# Side-chain replacements in a minibinder for a Bifidobacterium single-stranded DNA-binding protein

The starting design was a 74-residue minibinder with no reliably predicted position on its target, a single-stranded DNA-binding protein from Bifidobacterium. Structures and outcomes were all computed rather than measured, with each change judged by how a structure prediction model scored the interface.

Target sequence: MKNTVWLHGTLAQDPRYAGAGAMRVATLSVSVPYPDGQEREPVPVQARARHCDYLQREQPLKGDEIMLRGRVGRSQNGESVVIASAIALHPSTEQRRES

Starting design: MEIDELNAISFRFSGDMDPDDVFKAQSKYVSKKSKKKVKKVLKKLKKKGKSKKIIVVVLYKLFIKLKKIERKKQ

Predicted starting complex, target first:
């Protein structure tokens, strides 16, 4: 549990999806409000494989609330990124899924 | 003390979330008084054997409510 990260915030942009098969990923940018009021850059997050599938099914959009657990990892560019291992979405996009 | 458990099933999850970790992560954003209230709720739900999914949603919603109440007491 030493590098476990919990994020609760909003999507700063629509998710991006790339790759196929075992390499499929969703790239997220999560704005987290901080208590000191100082603005900070959105946190980059990757959701891989089945978590990518989950996001493609739920189709969240910029501004939607998201809560996730992950760990710090590296993107292909070598930059720090959170690799999601659990994601929860508020059902704010449910009307858009053609109930 | 009964949080809306029917509303909790409307959340969609991928992967598992541990209620204790949610509590630790979210406690940073509320007062000590509110943190104690949420801790009591967490312990009560665990004793009743509620599922982790239900507990996580209950904690999440409770932290949001308490944060809003604290802002109004400015």
């Amino acid at each position: 549990m030493k590098n476990t990260v919990w994020l609760h915030g909003t999507l700063a942009q629509d998710p991006r999806y790339a790759g196929a098969g075992a390499m499929r990923v969703a790239t997220l940018s999560v704005s987290v409000p901080y208590p000191d009021g100082q603005e900070r850059e959105p946190v980059p997050v990757q959701a891989r494989a089945r978590h990518c599938d989950y996001l493609q099914r739920e189709q969240p959009l910029k501004g939607d609330e998201i809560m996730l657990r992950g760990r710090v990892g590296r993107s292909q560019n070598g930059e720090s990124v959170v690799i999601a291992s659990a994601i929860a979405l508020h059902p704010s996009t449910e009307q858009r899924r053609e109930s | 003390m009964e949080i809306d458990e029917l509303n909790a099933i409307s959340f969609r999850f991928s992967g598992d979330m541990d209620p204790d970790d949610v509590f630790k992560a979210q406690s940073k954003y509320v007062s000590k008084k509110s943190k104690k209230k949420v801790k009591k709720v967490l312990k009560k739900l665990k004793k009743k054997g509620k599922s982790k999914k239900i507990i996580v949603v209950v904690l999440y919603k409770l932290f949001i409510k308490l944060k809003k109440i604290e802002r109004k007491k400015q």

Each design was made from, and compared with, the best one so far, called the reference. All replacements were in the binder.

## Asn7Glu, Phe11Tyr, Arg12Lys and Ser14Asp

The design combining Asn7Glu, Phe11Tyr, Arg12Lys and Ser14Asp came out ahead in the prediction and became the reference. The binder now had a defined position, its strand paired with a target strand through backbone hydrogen bonds from Lys12 to target Leu89 and from Asp14 to target Ile87. Lys12 also formed a salt bridge with target Glu58, while Asp14 hydrogen-bonded to target His51 and lay against Tyr54.

Nearby, Glu7 in the first helix hydrogen-bonded to target His90. Loop residue Tyr11 rested on target Met67, Leu89 and His90 and hydrogen-bonded to Glu65. These polar partnerships may have fixed the register of the strands, although no single replacement could be credited.

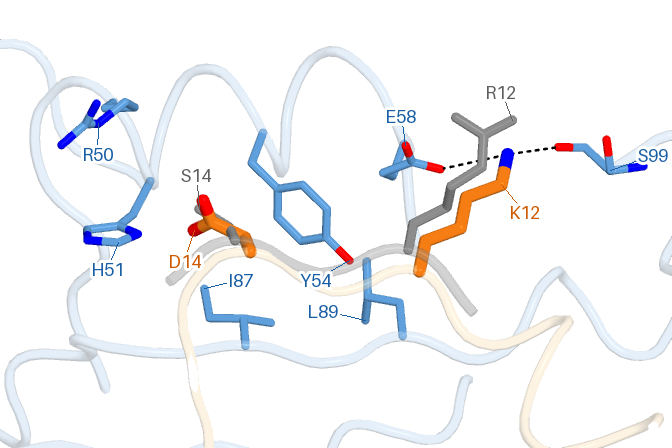
Ser14Asp and Arg12Lys, with old side chains in gray, new ones in orange, and target residues including His51, Tyr54, Glu58, Ile87 and Leu89 in blue. The close-ups each come from a single predicted structure, whose polar contacts are dashed; the text goes by what most predictions agree on, which may be fewer bonds.

## Tyr11Phe and Asp18Thr

With Tyr11Phe and Asp18Thr, predicted affinity was far lower. The binder could no longer be placed with confidence. Phenylalanine lacks the hydroxyl that linked Tyr11 to target Glu65, whereas loop residue Asp18 had only grazed target Trp6. The missing hydroxyl was therefore a plausible cause, though it was not tested separately.

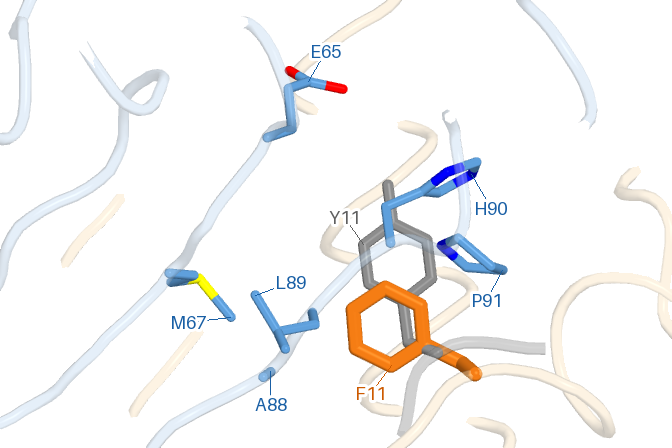
Tyr11Phe with target Glu65, Met67, Leu89 and His90.

## Lys12Tyr, Met17Trp, Asp21Tyr and Ile64Tyr

Introducing Lys12Tyr, Met17Trp, Asp21Tyr and Ile64Tyr gave a design far inferior by the score. No dependable arrangement emerged. In the reference, Lys12 had paired with target Glu58, and loop residue Met17 had nestled among target Trp6, Met67, Leu68 and Ala86 to Ala88. Asp21 in the second helix had touched target Trp6, and Ile64 in the fourth had touched target His8. Four aromatic rings may have crowded these sites, and the salt bridge was no longer possible.

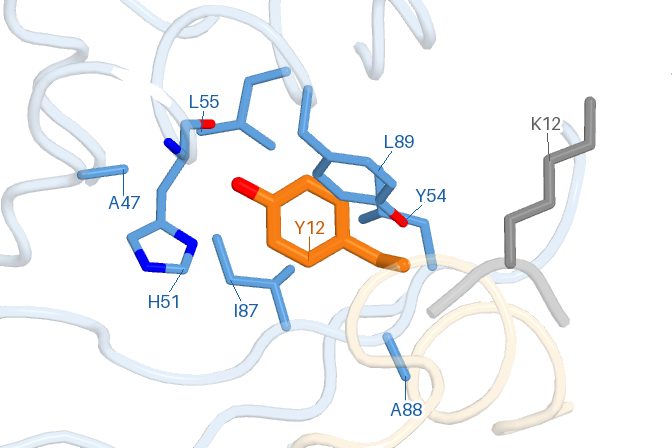
Lys12Tyr laid onto the reference pose, with target His51, Tyr54, Ile87 and Leu89.

## Ser10Gly and Phe13Lys

Ser10Gly and Phe13Lys together were predicted to diminish binding sharply. The binder's placement became uncertain. Ser10 had rested against target Pro91, and Phe13, in the middle of the paired strand, against target Ala88. Glycine could have loosened the end of the first helix, and lysine put a charge at a nonpolar contact.

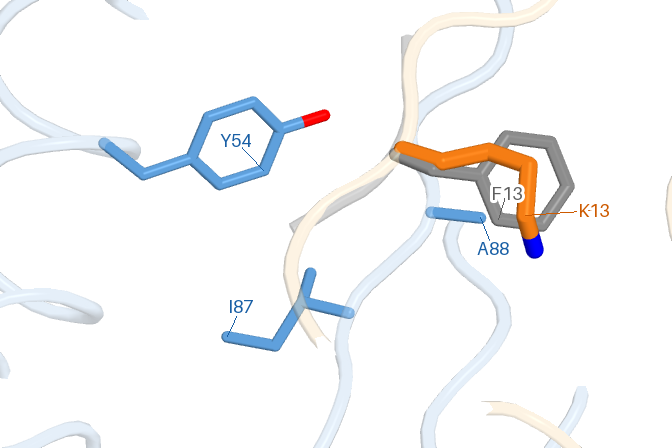
Phe13Lys beside target Tyr54, Ile87 and Ala88.

## Tyr11Asp and Met17Glu

The design carrying Tyr11Asp and Met17Glu fell far behind in the prediction. It had no well-defined position on the target. Both original residues had covered largely nonpolar surface, including target Met67. Carboxylates are costly to remove from water and were probably poor substitutes at one or both sites.

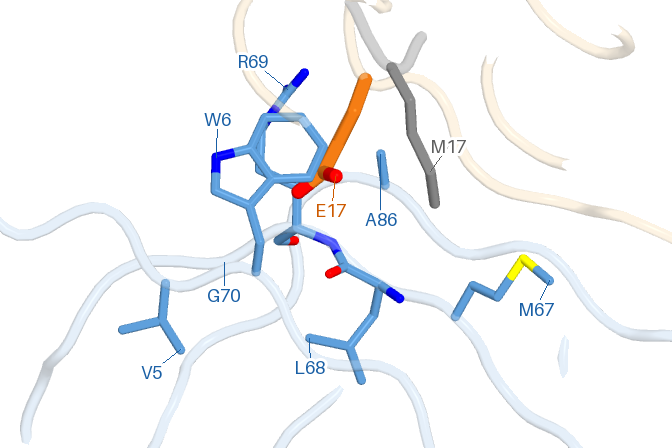
Met17Glu superimposed on the reference pose, with target Trp6, Met67, Leu68, Arg69 and Ala86.

## Lys12Gln and Asp21Ser

Predicted affinity was lower after Lys12Gln and Asp21Ser. The complex was again too uncertain for new contacts to be read. Glutamine can make the same backbone bonds as lysine but no salt bridge with target Glu58, and serine offers target Trp6 less surface than aspartate. Either loss could have contributed.

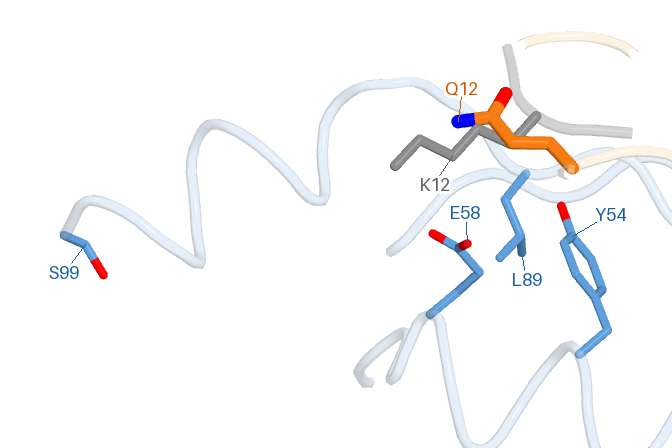
Lys12Gln near target Tyr54, Glu58 and Leu89.

## Val57Met and Tyr60Val

Pairing Val57Met with Tyr60Val proved greatly inferior by the score. The model found no convincing placement. Both original residues had faced target Met67 from the fourth helix, with Tyr60 also reaching target His8. Valine is much smaller than tyrosine and less suited to helices, while the longer methionine may have disturbed an existing fit.

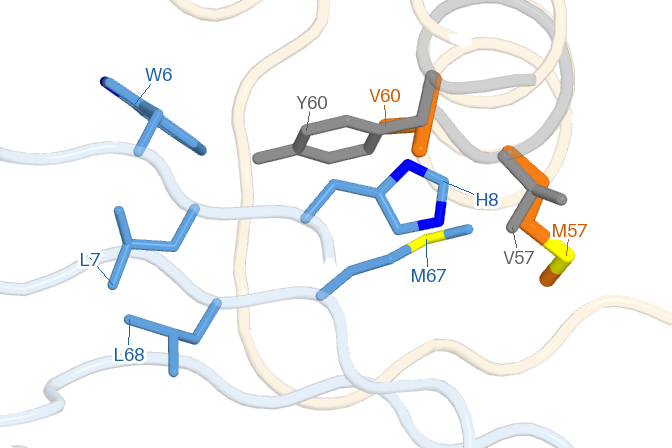
Tyr60Val and Val57Met laid onto the reference pose, with target Trp6, His8, Met67 and Leu68.

## Ser10Lys and Lys67Phe

Ser10Lys and Lys67Phe were predicted to boost binding greatly, and both entered the reference. Lys10 lay against target Pro91, as serine had. In the fourth helix, Lys67 had lacked a consistent partner, whereas Phe67 met Tyr34 and Pro35 in a target loop. Aromatic rings pack well against such residues, but lysine also favors a helix more than serine does, so the gain could have come from either site.

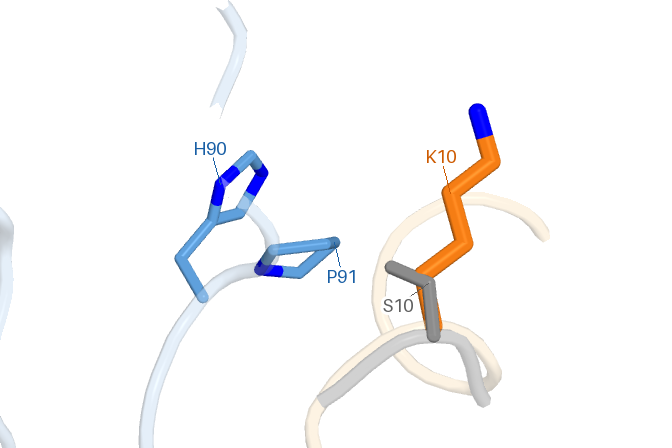
Ser10Lys next to target His90 and Pro91.

## Tyr60Ile

On its own, Tyr60Ile came out far behind in the prediction. Isoleucine kept tyrosine's contacts with target His8 and Met67 and added Trp6. Elsewhere, Tyr11 gained target Ala88, but Asp21 lost target Trp6 and Ile64 lost target Pro33. A branched side chain may have fitted less closely than a flat ring, though the contacts alone did not explain so large a drop.

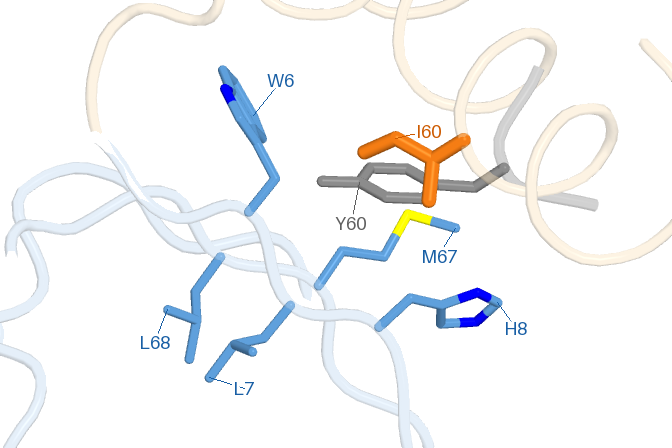
Tyr60Ile among target Trp6, His8, Met67 and Leu68.

## Ile64Thr

Predicted affinity was higher with Ile64Thr, which was carried forward. Isoleucine had leaned on target His8 and Pro33. Threonine gave up the proline but stayed against the histidine and hydrogen-bonded to it, suggesting that a small polar partner suited the imidazole ring. In addition, Tyr60 reached target Trp6, and Met17 exchanged target Ala88 for Arg69.

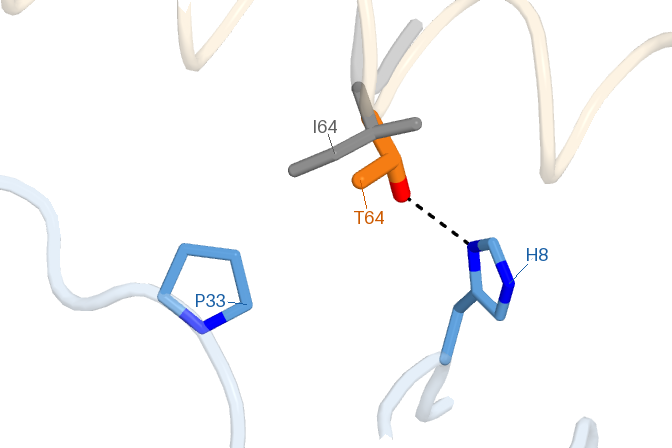
Ile64Thr with target His8 and Pro33.

## Asp21Glu and Tyr60Ile

The combination of Asp21Glu and Tyr60Ile was inferior by the score. Glu21 remained on target Trp6 and added a salt bridge to target Arg69. In this reference, Tyr60 had hydrogen-bonded through its side chain to the backbone of target Leu68, and through its own backbone to target His8. Ile60 made neither bond, and binder Gln26 lost its bond to the backbone of target Trp6. These losses apparently outweighed any benefit from the salt bridge.

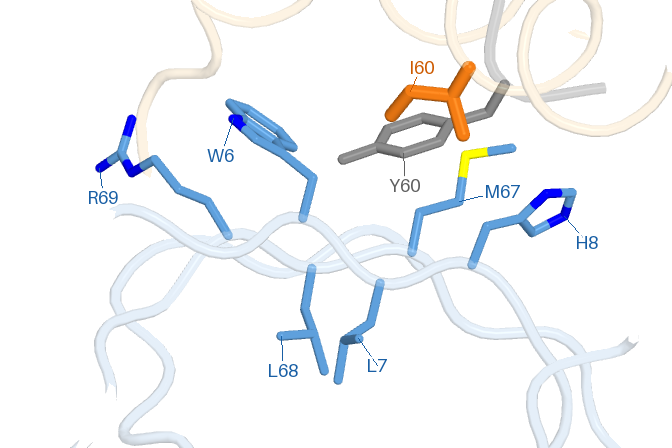
Tyr60Ile with target Trp6, His8, Met67, Leu68 and Arg69.

## Asp14Leu and Lys68Trp

Asp14Leu with Lys68Trp lowered predicted affinity steeply. The binder lost its defined position. Leucine could not reproduce the hydrogen bond from Asp14 to target His51, which may have steadied the paired strand. Lys68 in the fourth helix had only brushed target Pro33, but a bulky tryptophan there could also have interfered.

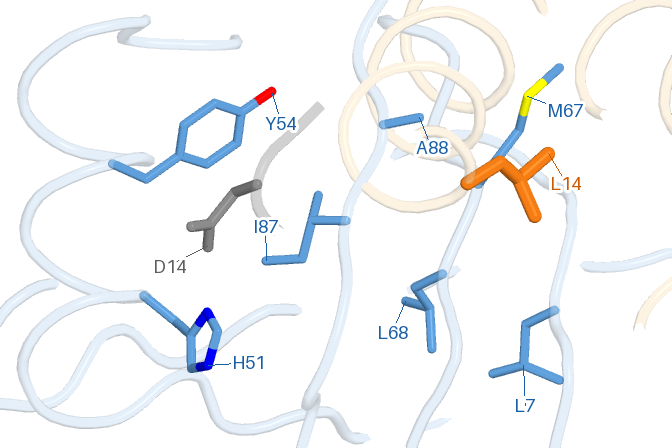
Asp14Leu superimposed on the reference pose, with target His51, Tyr54 and Ile87.

## Phe67Ile and Arg71Glu

The design with Phe67Ile and Arg71Glu was superior by the score and became the reference. Phe67 had covered target Pro33, Tyr34 and Pro35, whereas Ile67 made only glancing contact with Pro33. One helical turn along, Arg71 had touched target Pro35 and Asp36, and Glu71 instead met Pro35 and Gly37. The contacts did not readily explain the gain, but the ring at position 67 was evidently dispensable alongside Glu71.

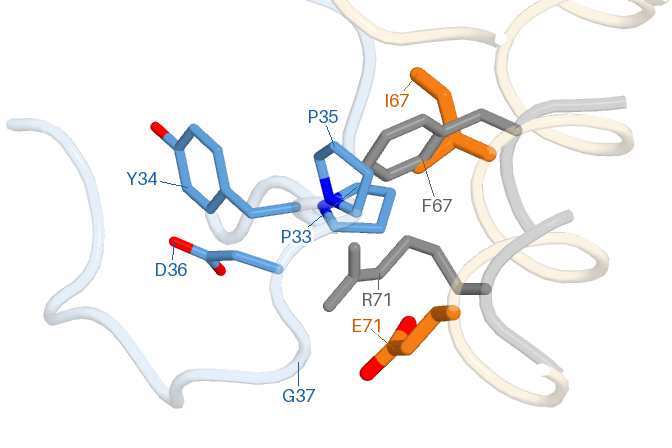
Arg71Glu and Phe67Ile alongside target Pro33, Tyr34, Pro35, Asp36 and Gly37.

## Tyr60Ile in the Ile67 and Glu71 background

Applied alone to the updated reference, Tyr60Ile was predicted to diminish binding. Isoleucine still touched target Trp6, His8 and Met67, but lost Leu7 and the hydrogen bonds to His8 and Leu68. Binder Met17 and Val22 gained contact with target Trp6, while Asp21 left it and Gln26 lost its bond to it. Added nonpolar contact seemed unable to make up for the tyrosine.

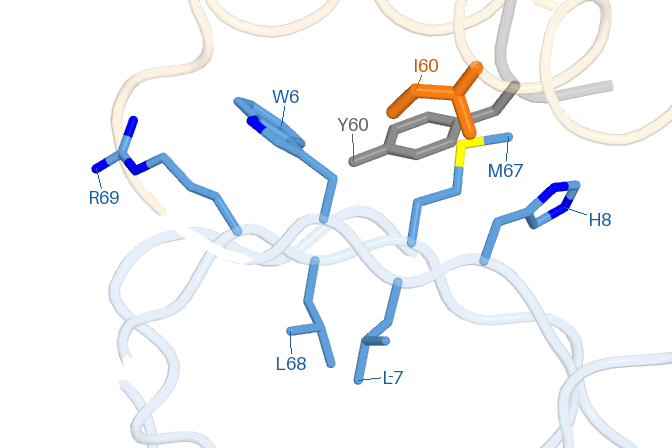
Tyr60Ile beside target Trp6, Leu7, His8, Met67 and Leu68.

## Tyr60Trp

Tyr60Trp left the design far behind in the prediction. Tryptophan hydrogen-bonded to target His8 and stayed on Met67, but exchanged Trp6 and Leu7 for Glu65, Ile66 and Ala88, and made no bond to Leu68. Binder Tyr11 lost its packing against target Glu65 and Met67. Although Lys12 and Met17 gained contacts, the larger ring appeared to intrude on the site of Tyr11.

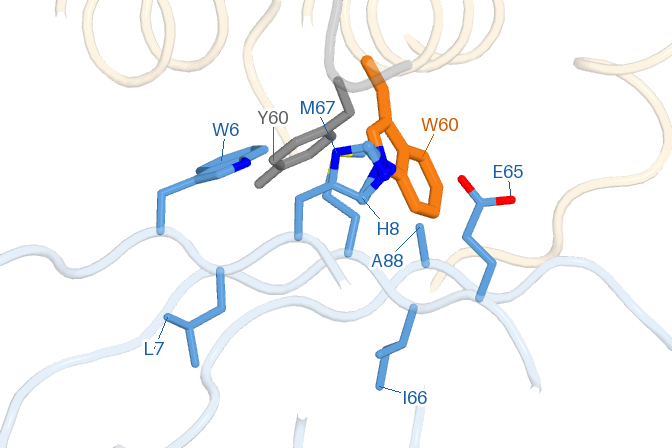
Tyr60Trp with target Trp6, His8, Glu65, Ile66, Met67 and Ala88.

## Met17Phe and Asp21Glu

Predicted affinity was much lower with Met17Phe and Asp21Glu. Phe17 retained methionine's contacts with target Leu68, Arg69, Ala86 and Ile87 and added Ala88. Glu21 stayed on target Trp6, this time without a salt bridge. Such similar contacts left the drop unexplained, although a rigid ring may have fitted less comfortably than flexible methionine.

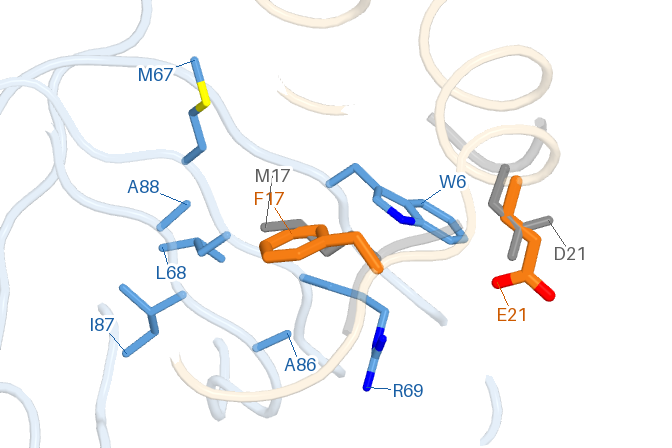
Met17Phe and Asp21Glu with target Trp6, Leu68, Arg69, Ala86, Ile87 and Ala88.

## The resulting design and the target's preferences

The best design overall carried Asn7Glu, Ser10Lys, Phe11Tyr, Arg12Lys, Ser14Asp, Ile64Thr, Lys67Ile and Arg71Glu. It was far superior to the start by the score, and its interface was predicted with confidence.

Final design: MEIDELEAIKYKFDGDMDPDDVFKAQSKYVSKKSKKKVKKVLKKLKKKGKSKKIIVVVLYKLFTKLIKIEEKKQ

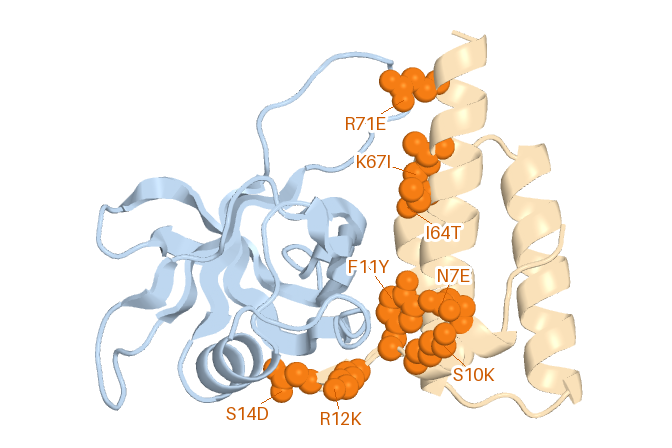
The whole final complex, with the target in pale blue, the binder in pale orange and side chains that differ from the start as orange spheres.

The predictions favored a short binder strand paired with target Ile87 to Leu89 and flanked by matching polar groups. These were Lys12 for target Glu58, Asp14 for target Arg50 and His51, Tyr11 for target Glu65, and Glu7 for target His90. Phe13 and a flexible Met17 supplied nonpolar packing. All of these positions were changed only in combination, so their individual roles remained inferences.

The clearest preferences lay in the binder's fourth helix, over target His8 and Met67. Position 60 favored tyrosine, with its flat ring and hydroxyl, over isoleucine or tryptophan, and position 64 favored hydrogen-bonding threonine over isoleucine. The target loop from Pro33 to Gly37 accepted more varied partners. On the whole, the predictions favored keeping Tyr60 and the polar groups around the strand, while avoiding charges at binder positions 13 and 17 and aromatic bulk at position 17.